User: Which part of the target does this nanobody cover? The target is a DUF3343 domain-containing protein from a Clostridiaceae bacterium, and both chains are numbered sequentially from the first residue shown.
Target sequence: MKTYLITFSQTSQAIRGEGLLLDRGLSVKVIPLPSQIGAGCGICFRIQASELEEAGHCLREAGIEDIGIYEKTPKGYKEIER
Starting nanobody: QVQLVESGGGLVQTGDSLRLSCAASGRTFGILLMGWFRQAPGKERELVAAIIWDDGSTYYADFAKGRFTISRDNAKNMLYLRMSSLKPEDTAVYYCAAIVYYVDSSGDESETYWGQGTQVTVSS

Reply: It covers a mostly greasy patch with a charged edge. Target helix residues Thr11, Ser12 and Ile15 face the binder's CDR2, mainly Ala50, Ile52, Ser57 and Tyr59, and Ile52 also reaches strand residue Ile43. Target strand residues Val30, Ile31 and Pro32 meet Leu32 of CDR1 and Ile99 and Tyr101 of CDR3. At the edge, the target's Arg46 faces the binder's acidic Asp108 and Glu109. All of this, structures and outcomes alike, is computed rather than measured, so whether any of these designs really binds is unknown.

User: Start with Tyr101 in CDR3, which packs against the target's Ile31 and Pro32. Does Tyr101Val help or hurt the predicted binding?

Reply: It hurts, by a large margin in the prediction, and the starting design stays the running best. Tyr101 lays an aromatic ring over Ile31 and Pro32; with valine, the model finds no dependable placement for the binder. Valine is greasy too, but probably too small to cover the same surface.

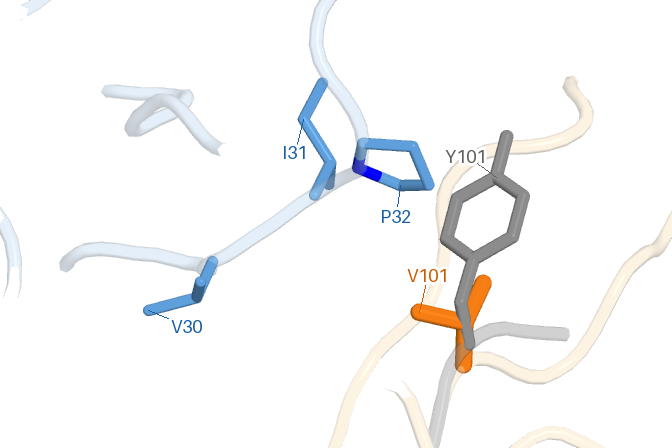
Tyr101Val near target residues Val30, Ile31 and Pro32, with the old side chain in gray, the new one in orange and the target in blue. The close-ups each come from a single predicted structure, whose polar contacts are dashed; the text follows the consensus of the predictions, so the two can differ.

User: Next, Ser110 in CDR3, whose side chain hydrogen-bonds to the backbone of the target's Val30. Could Ser110Trp cost the binder some of its predicted grip on the target?

Reply: Yes, the predicted grip loosens severely, so Ser110 stays. The small serine makes its hydrogen bond in the starting model, whereas the tryptophan variant has no docked arrangement that can be trusted. The likely problem is bulk, since tryptophan is far larger than serine.

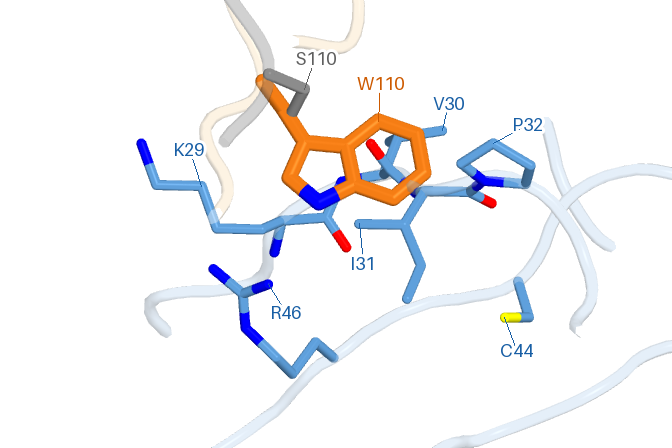
Ser110Trp laid onto the earlier design's pose, near target residues Lys29, Val30, Ile31, Pro32, Cys44 and Arg46.

User: Now three substitutions at once: Tyr59Lys in CDR2, with Tyr101Trp and Ser110Thr in CDR3. Tyr59 packs on the target's Ser12 and Ile15. Does this variant still hold onto the target as well as before, by prediction?

Reply: No, it is predicted to hold on far less well, and none of the three is carried forward. The contacts of Tyr59, Tyr101 and Ser110 can no longer be placed reliably. Lysine swaps an aromatic ring for a charged chain beside Ile15, which may contribute, but this step cannot separate the three.

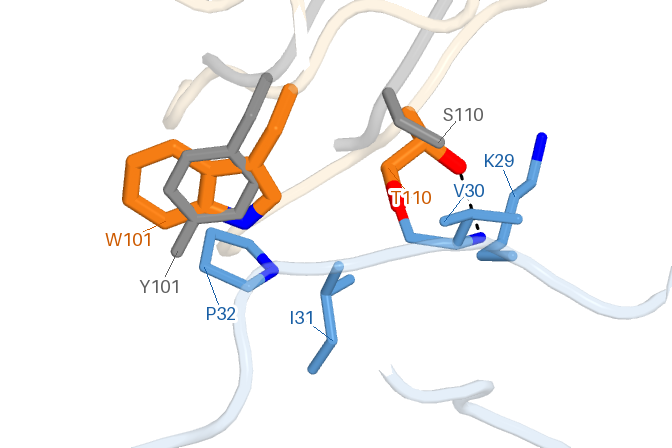
Tyr101Trp and Ser110Thr near target residues Lys29, Val30, Ile31 and Pro32.

User: In CDR1, Leu32 touches the target's Val30, Ile31 and Pro32. Would Leu32Ala leave the binder binding the target any differently from the running best, in the prediction?

Reply: Yes, much more weakly, as predicted, so Leu32 remains. Leucine spans all three strand residues, while the alanine variant loses any well-defined docking. Alanine probably offers too little greasy surface here.

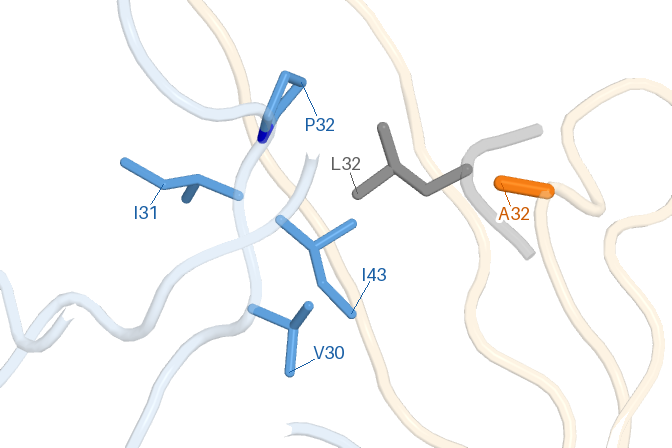
Leu32Ala near target residues Val30, Ile31, Pro32 and Ile43.

User: What about the charged edge? Asp108 in CDR3 forms a salt bridge with the target's Arg46 and also hydrogen-bonds to it through its own backbone. Does predicted binding survive Asp108Ser intact?

Reply: No, it is predicted to weaken, and the aspartate is kept. Serine is polar but uncharged, so it cannot form a salt bridge with Arg46. That loss is a plausible reason, though the variant's pose is too uncertain to show what replaces the old contacts.

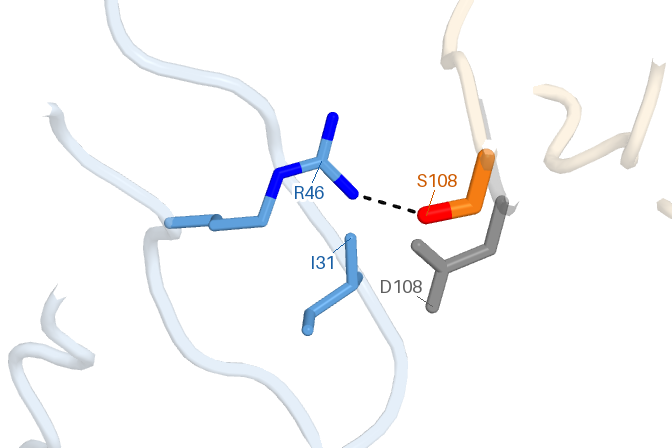
Asp108Ser near target residues Ile31 and Arg46.

User: Asp55 in CDR2 has no lasting contact with the target. Does Asp55Ile help or hurt the predicted binding?

Reply: It helps, according to the prediction, and Ile55 joins the running best. The new isoleucine rests against the target's Cys41, and neighboring Ile52 now touches Cys41 as well. A greasy side chain probably suits this spot better than a charged one that had no partner.

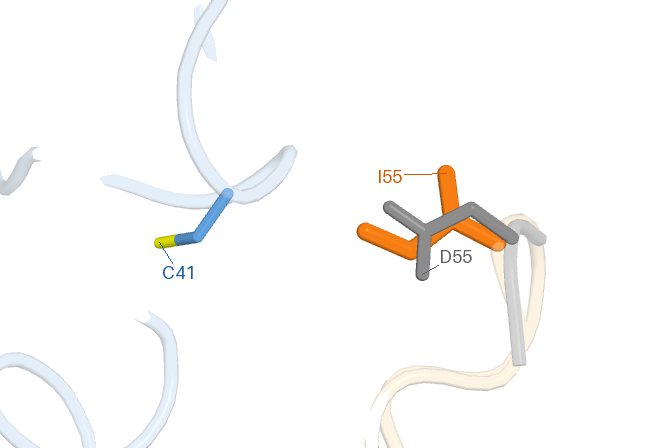
Asp55Ile near target residue Cys41.

User: With Ile55 in place, turn to Ser57, also in CDR2, which makes only a marginal contact with the target's Thr11. Could Ser57Tyr cost the binder some of its predicted grip?

Reply: Yes, the predicted grip loosens, so Ser57 stays. Tyrosine does find a surface, lying against Cys41, but the added contact does not pay off. Its much larger size may be hard to fit here, although the contacts alone don't settle the matter.

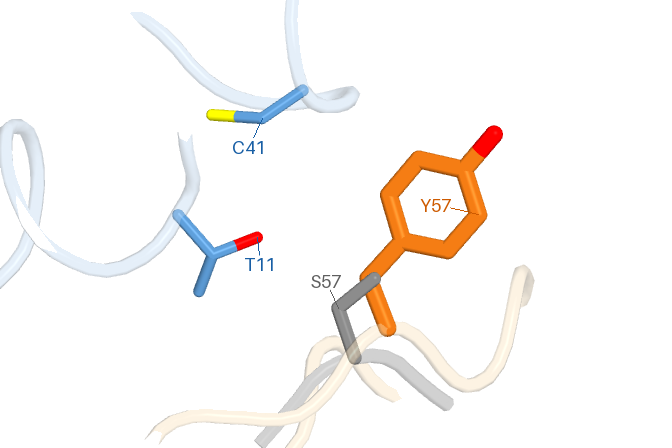
Ser57Tyr near target residues Thr11 and Cys41.

User: Gly107 in CDR3 comes only fleetingly near the target's Arg46. Does the Gly107Met variant still hold onto the target as well as before, by prediction?

Reply: Yes, just as well, to within what the prediction can distinguish, and the running best keeps its glycine. Methionine makes no lasting contact of its own. With little touching the target before or after, a neutral result is unsurprising.

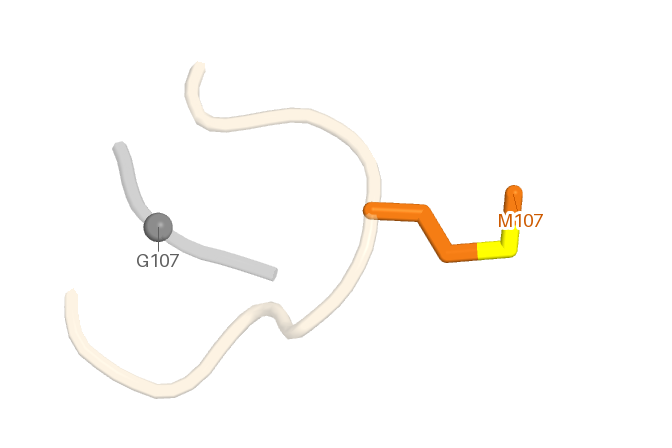
Gly107Met with the old binder laid onto the new pose, where no target residue is close enough to be drawn.

User: Back to CDR1 and the leucine over the target's Val30, Ile31 and Pro32. Would Leu32Ile leave the binder binding the target any differently from the running best, in the prediction?

Reply: Yes, more strongly, as predicted, so Ile32 is carried forward beside Ile55. Isoleucine touches the same three target residues as leucine did. It keeps the greasy bulk that alanine lacks, but the contacts don't explain why it does better than leucine.

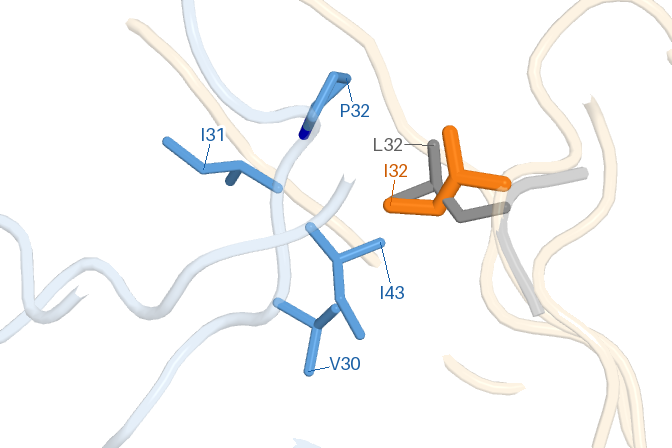
Leu32Ile near target residues Val30, Ile31, Pro32 and Ile43.

User: Ile99 in CDR3 packs on the target's Val30. Does predicted binding survive Ile99Leu intact?

Reply: No, it is predicted to weaken, and Ile99 stays. Leucine still packs on Val30, so the differences lie elsewhere: Ser57 trades packing on Thr11 for a hydrogen bond to it, Tyr59 loses Arg16, and the salt bridge to Arg46 passes from Glu109 to Asp108. These shifts don't clearly account for the loss.

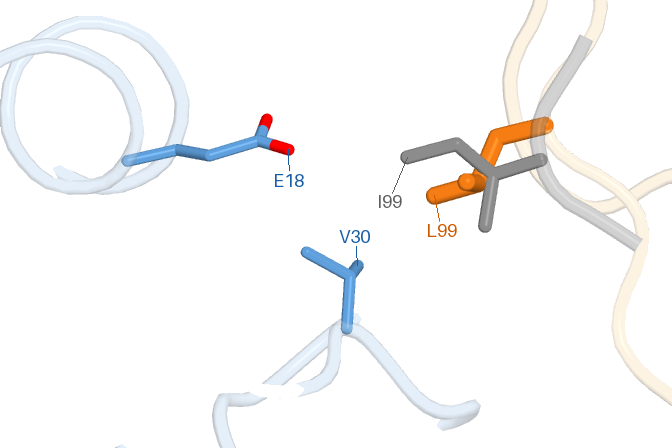
Ile99Leu near target residues Glu18 and Val30.

User: Ile55, gained earlier, now only lightly touches the target's Cys41 and Gly42. Does the larger Ile55Trp help or hurt the predicted binding?

Reply: It hurts, by prediction, and Ile55 remains. Tryptophan covers more of the target, packing on Gly40, Cys41 and Gly42, and Ser57 exchanges its packing on Thr11 for a hydrogen bond. More contact is evidently not enough; the ring's size may carry a cost that the contacts don't show.

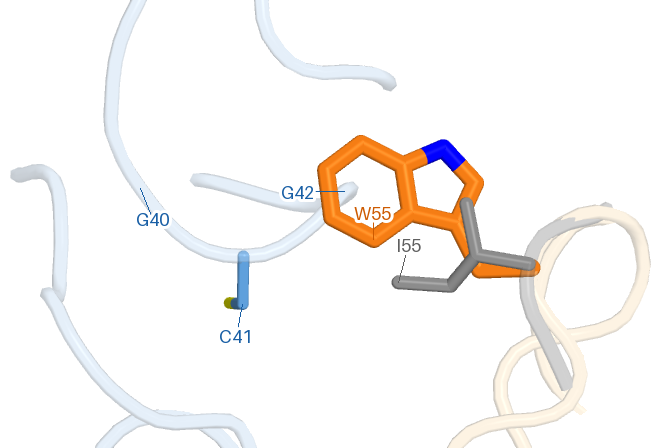
Ile55Trp near target residues Gly40, Cys41 and Gly42.

User: In the running best, Ser110 hydrogen-bonds to the target's Lys29 through its backbone, and to the backbone of Val30 through its side chain. Could Ser110Asn cost the binder some of its predicted grip?

Reply: Yes, the predicted grip loosens, so serine is retained. Asparagine keeps the side-chain hydrogen bond to Val30, but the backbone one to Lys29 disappears. Nearby, Glu109 moves its salt bridge from Arg46 to Lys29. The lost hydrogen bond may matter, since the polar side chain itself still does its job.

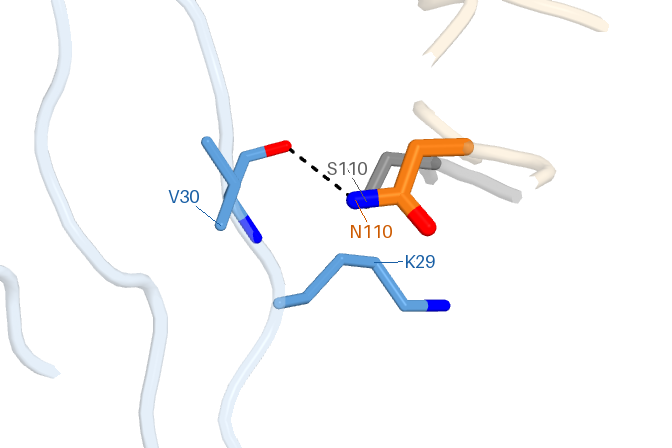
Ser110Asn near target residues Lys29 and Val30.

User: Now three CDR3 substitutions together: Ile99Leu, Tyr101Trp and Ser110Asn. Does this variant still hold onto the target as well as before, by prediction?

Reply: Yes, and even better, so the prediction carries all three forward. Leu99 still packs on Val30, and Trp101 still covers Ile31 and Pro32. Asn110 now packs on Lys29 and Val30 while keeping its side-chain hydrogen bond to the Val30 backbone. Asp108 gains packing and a salt bridge with Arg46, and Glu109 pairs with Lys29 instead of Arg46. Ile99Leu and Ser110Asn each fell short alone, so the benefit depends on the combination or on Trp101, and this step cannot say which.

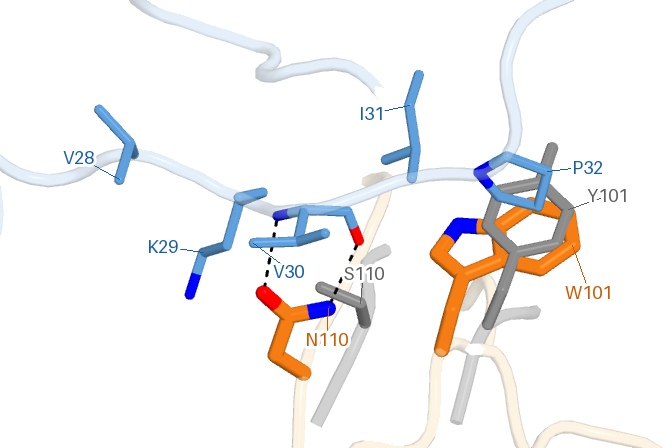
Tyr101Trp and Ser110Asn near target residues Val28, Lys29, Val30, Ile31 and Pro32.

User: Glu109 now forms a salt bridge with the target's Lys29. Would Glu109Tyr leave the binder binding the target any differently from the running best, in the prediction?

Reply: Yes, more weakly, as predicted, and Glu109 is kept. Tyrosine hardly reaches Lys29 and has no negative charge to pair with it. Neighboring Asp108 also loses its packing on Ile31 and Arg46. Losing the charge pair is a likely part of the cause.

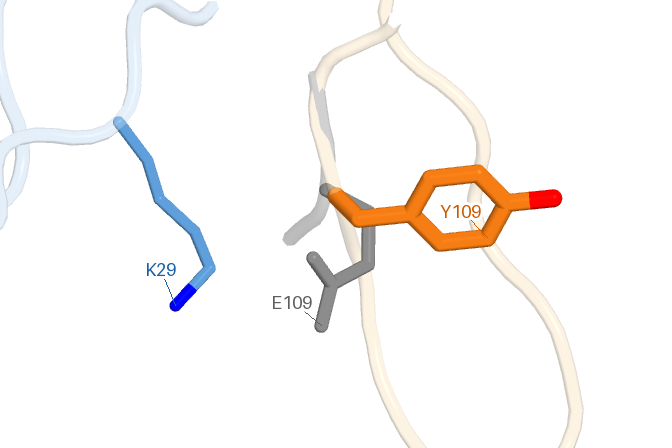
Glu109Tyr near target residue Lys29.

User: Three more at once: Ile32Val in CDR1, Ile52Val in CDR2 and Asp108Asn in CDR3. Ile52 currently packs on the target's Thr11, Cys41 and Ile43. Does predicted binding survive this set intact?

Reply: No, it is predicted to weaken, and all three are dropped. Val32 keeps Pro32 but loses Val30 and Ile31; Val52 keeps Ile43 and gains Gly42 but loses Thr11 and Cys41. Asn108 still packs on Ile31 and Arg46 without the salt bridge. Shorter greasy chains and a missing charge could each contribute, but the step doesn't divide the blame.

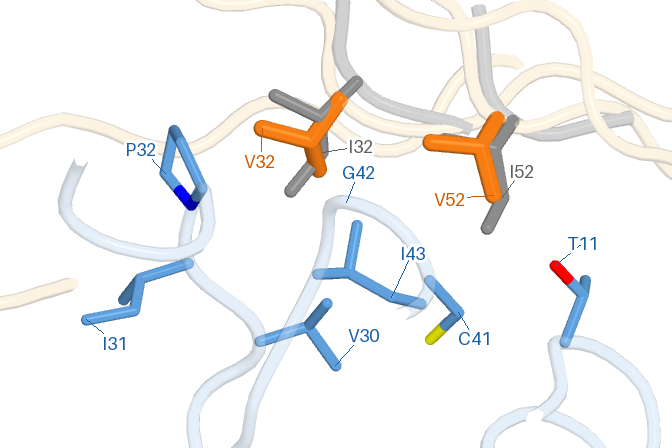
Ile32Val and Ile52Val near target residues Thr11, Val30, Ile31, Pro32, Cys41, Gly42 and Ile43.

User: Trp101 arrived with two partners. Does changing it back alone, Trp101Tyr, help or hurt the predicted binding?

Reply: It hurts, by prediction, so Trp101 stays. Both rings pack on Ile31 and Pro32, so the listed contacts look alike. Tryptophan's larger aromatic surface may be what favors it. This isolates a benefit of Trp101 in the present setting, with Leu99 and Asn110 around it.

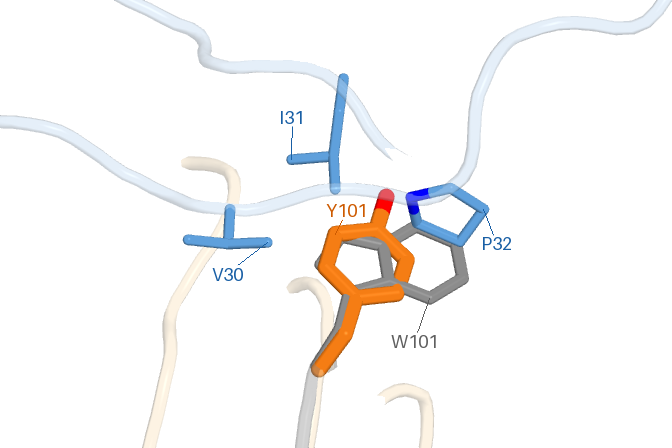
Trp101Tyr near target residues Val30, Ile31 and Pro32.

User: Another trio: Tyr59Asp in CDR2, with Gly107Tyr and Asn110Ile in CDR3. Tyr59 packs on the target's Ser12, Ile15 and Arg16, while Gly107 touches nothing steadily. Could these cost the binder some of its predicted grip?

Reply: Yes, the predicted grip loosens drastically, and none is kept. The model no longer docks this variant with any certainty. Aspartate lacks tyrosine's ring, and isoleucine cannot make the side-chain hydrogen bond that Asn110 makes to Val30. Either could matter, but the three are not separated.

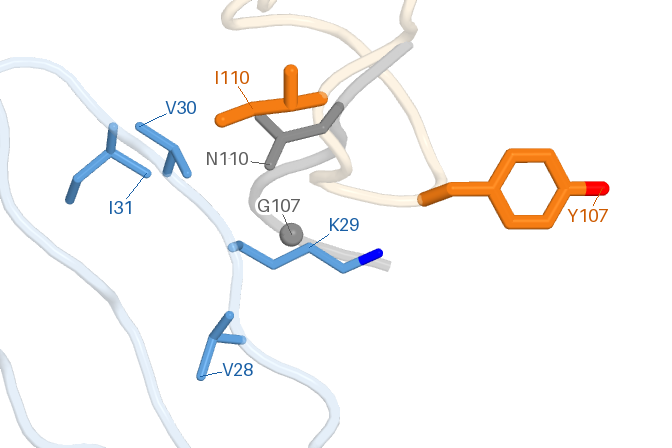
Gly107Tyr and Asn110Ile laid onto the earlier design's pose, near target residues Val28, Lys29, Val30 and Ile31.

User: Val100 sits in CDR3 between two contact residues but has no steady target contact itself. Does the Val100Gln variant still hold onto the target as well as before, by prediction?

Reply: Yes, just about as well, as predicted, and the running best keeps valine. Glutamine makes no steady contact either. Exchanging a greasy side chain for a polar one probably matters little where neither meets the target.

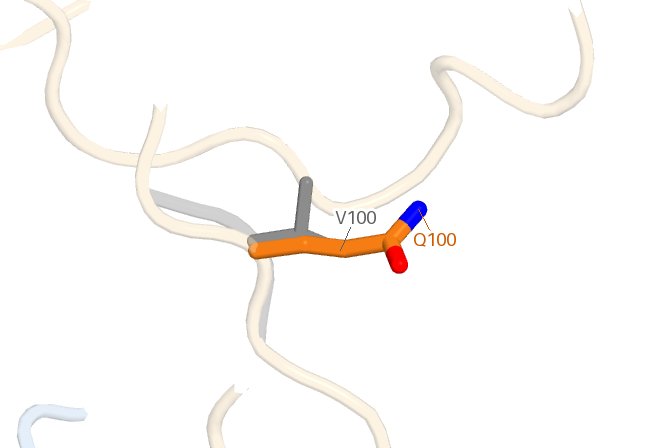
Val100Gln, with no target residue close enough to be drawn.

User: Val103, also in CDR3, likewise lacks a steady contact. Would Val103Thr leave the binder binding the target any differently from the running best, in the prediction?

Reply: No, essentially no differently, by prediction, and Val103 stays. Threonine is similar in size, more polar, and equally out of steady contact with the target, which fits the neutral result.

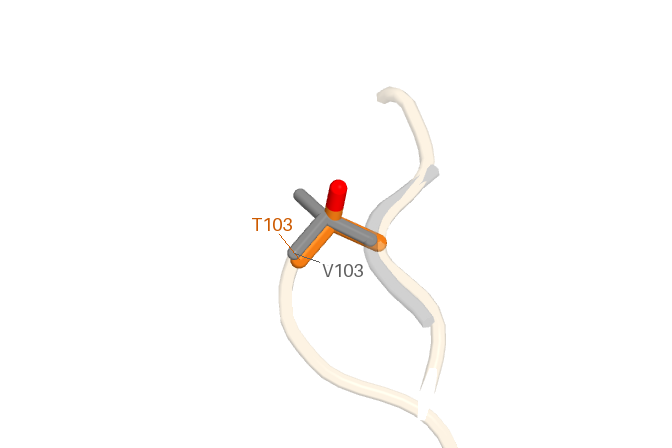
Val103Thr, with no target residue close enough to be drawn.

User: Which design is the overall best, and what does this target want from a binder?

Reply: The overall best is the running best after these steps. It carries Leu32Ile, Asp55Ile, Ile99Leu, Tyr101Trp and Ser110Asn, and is predicted to bind far more strongly than the starting design.
Final nanobody: QVQLVESGGGLVQTGDSLRLSCAASGRTFGIILMGWFRQAPGKERELVAAIIWDIGSTYYADFAKGRFTISRDNAKNMLYLRMSSLKPEDTAVYYCAALVWYVDSSGDENETYWGQGTQVTVSS

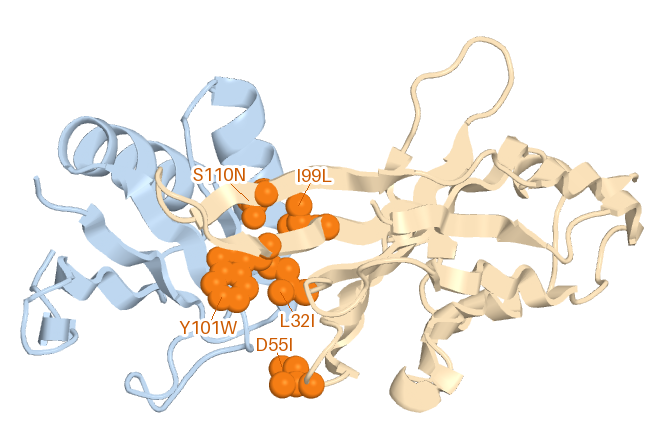
The whole final complex, with the target in pale blue, the binder in pale orange and the side chains that differ from the start as orange spheres.

The predictions favor greasy side chains over the target's strand residues Val30, Ile31 and Pro32. Position 32 wants a full-sized aliphatic chain: isoleucine does better than leucine, alanine fails badly, and valine is tried only within a losing group. Position 101 wants a broad aromatic ring, with tryptophan ahead of tyrosine in the final setting and valine far too small. At position 99, leucine loses alone but belongs to a winning trio, so its value depends on its neighbors.

In CDR2, the predictions favor a medium-sized greasy residue at 55, near Cys41, over aspartate or bulky tryptophan, and a small serine at 57 over tyrosine. Keeping Ile52 and Tyr59 is the cautious choice, since their replacements appear only in losing groups.

At the charged edge, the predictions favor acids: Asp108 facing Arg46, and Glu109, which can pair with Arg46 or Lys29. Position 110 wants a compact polar side chain that hydrogen-bonds to the Val30 backbone. Serine serves at first, asparagine succeeds only alongside Leu99 and Trp101, and tryptophan is to be avoided.

Positions 100 and 103 seem tolerant of the single changes tried, as does 107 toward methionine. Above all, extra contact is no guarantee of stronger predicted binding: large rings at 55 and 57 touch more of the target and still lose.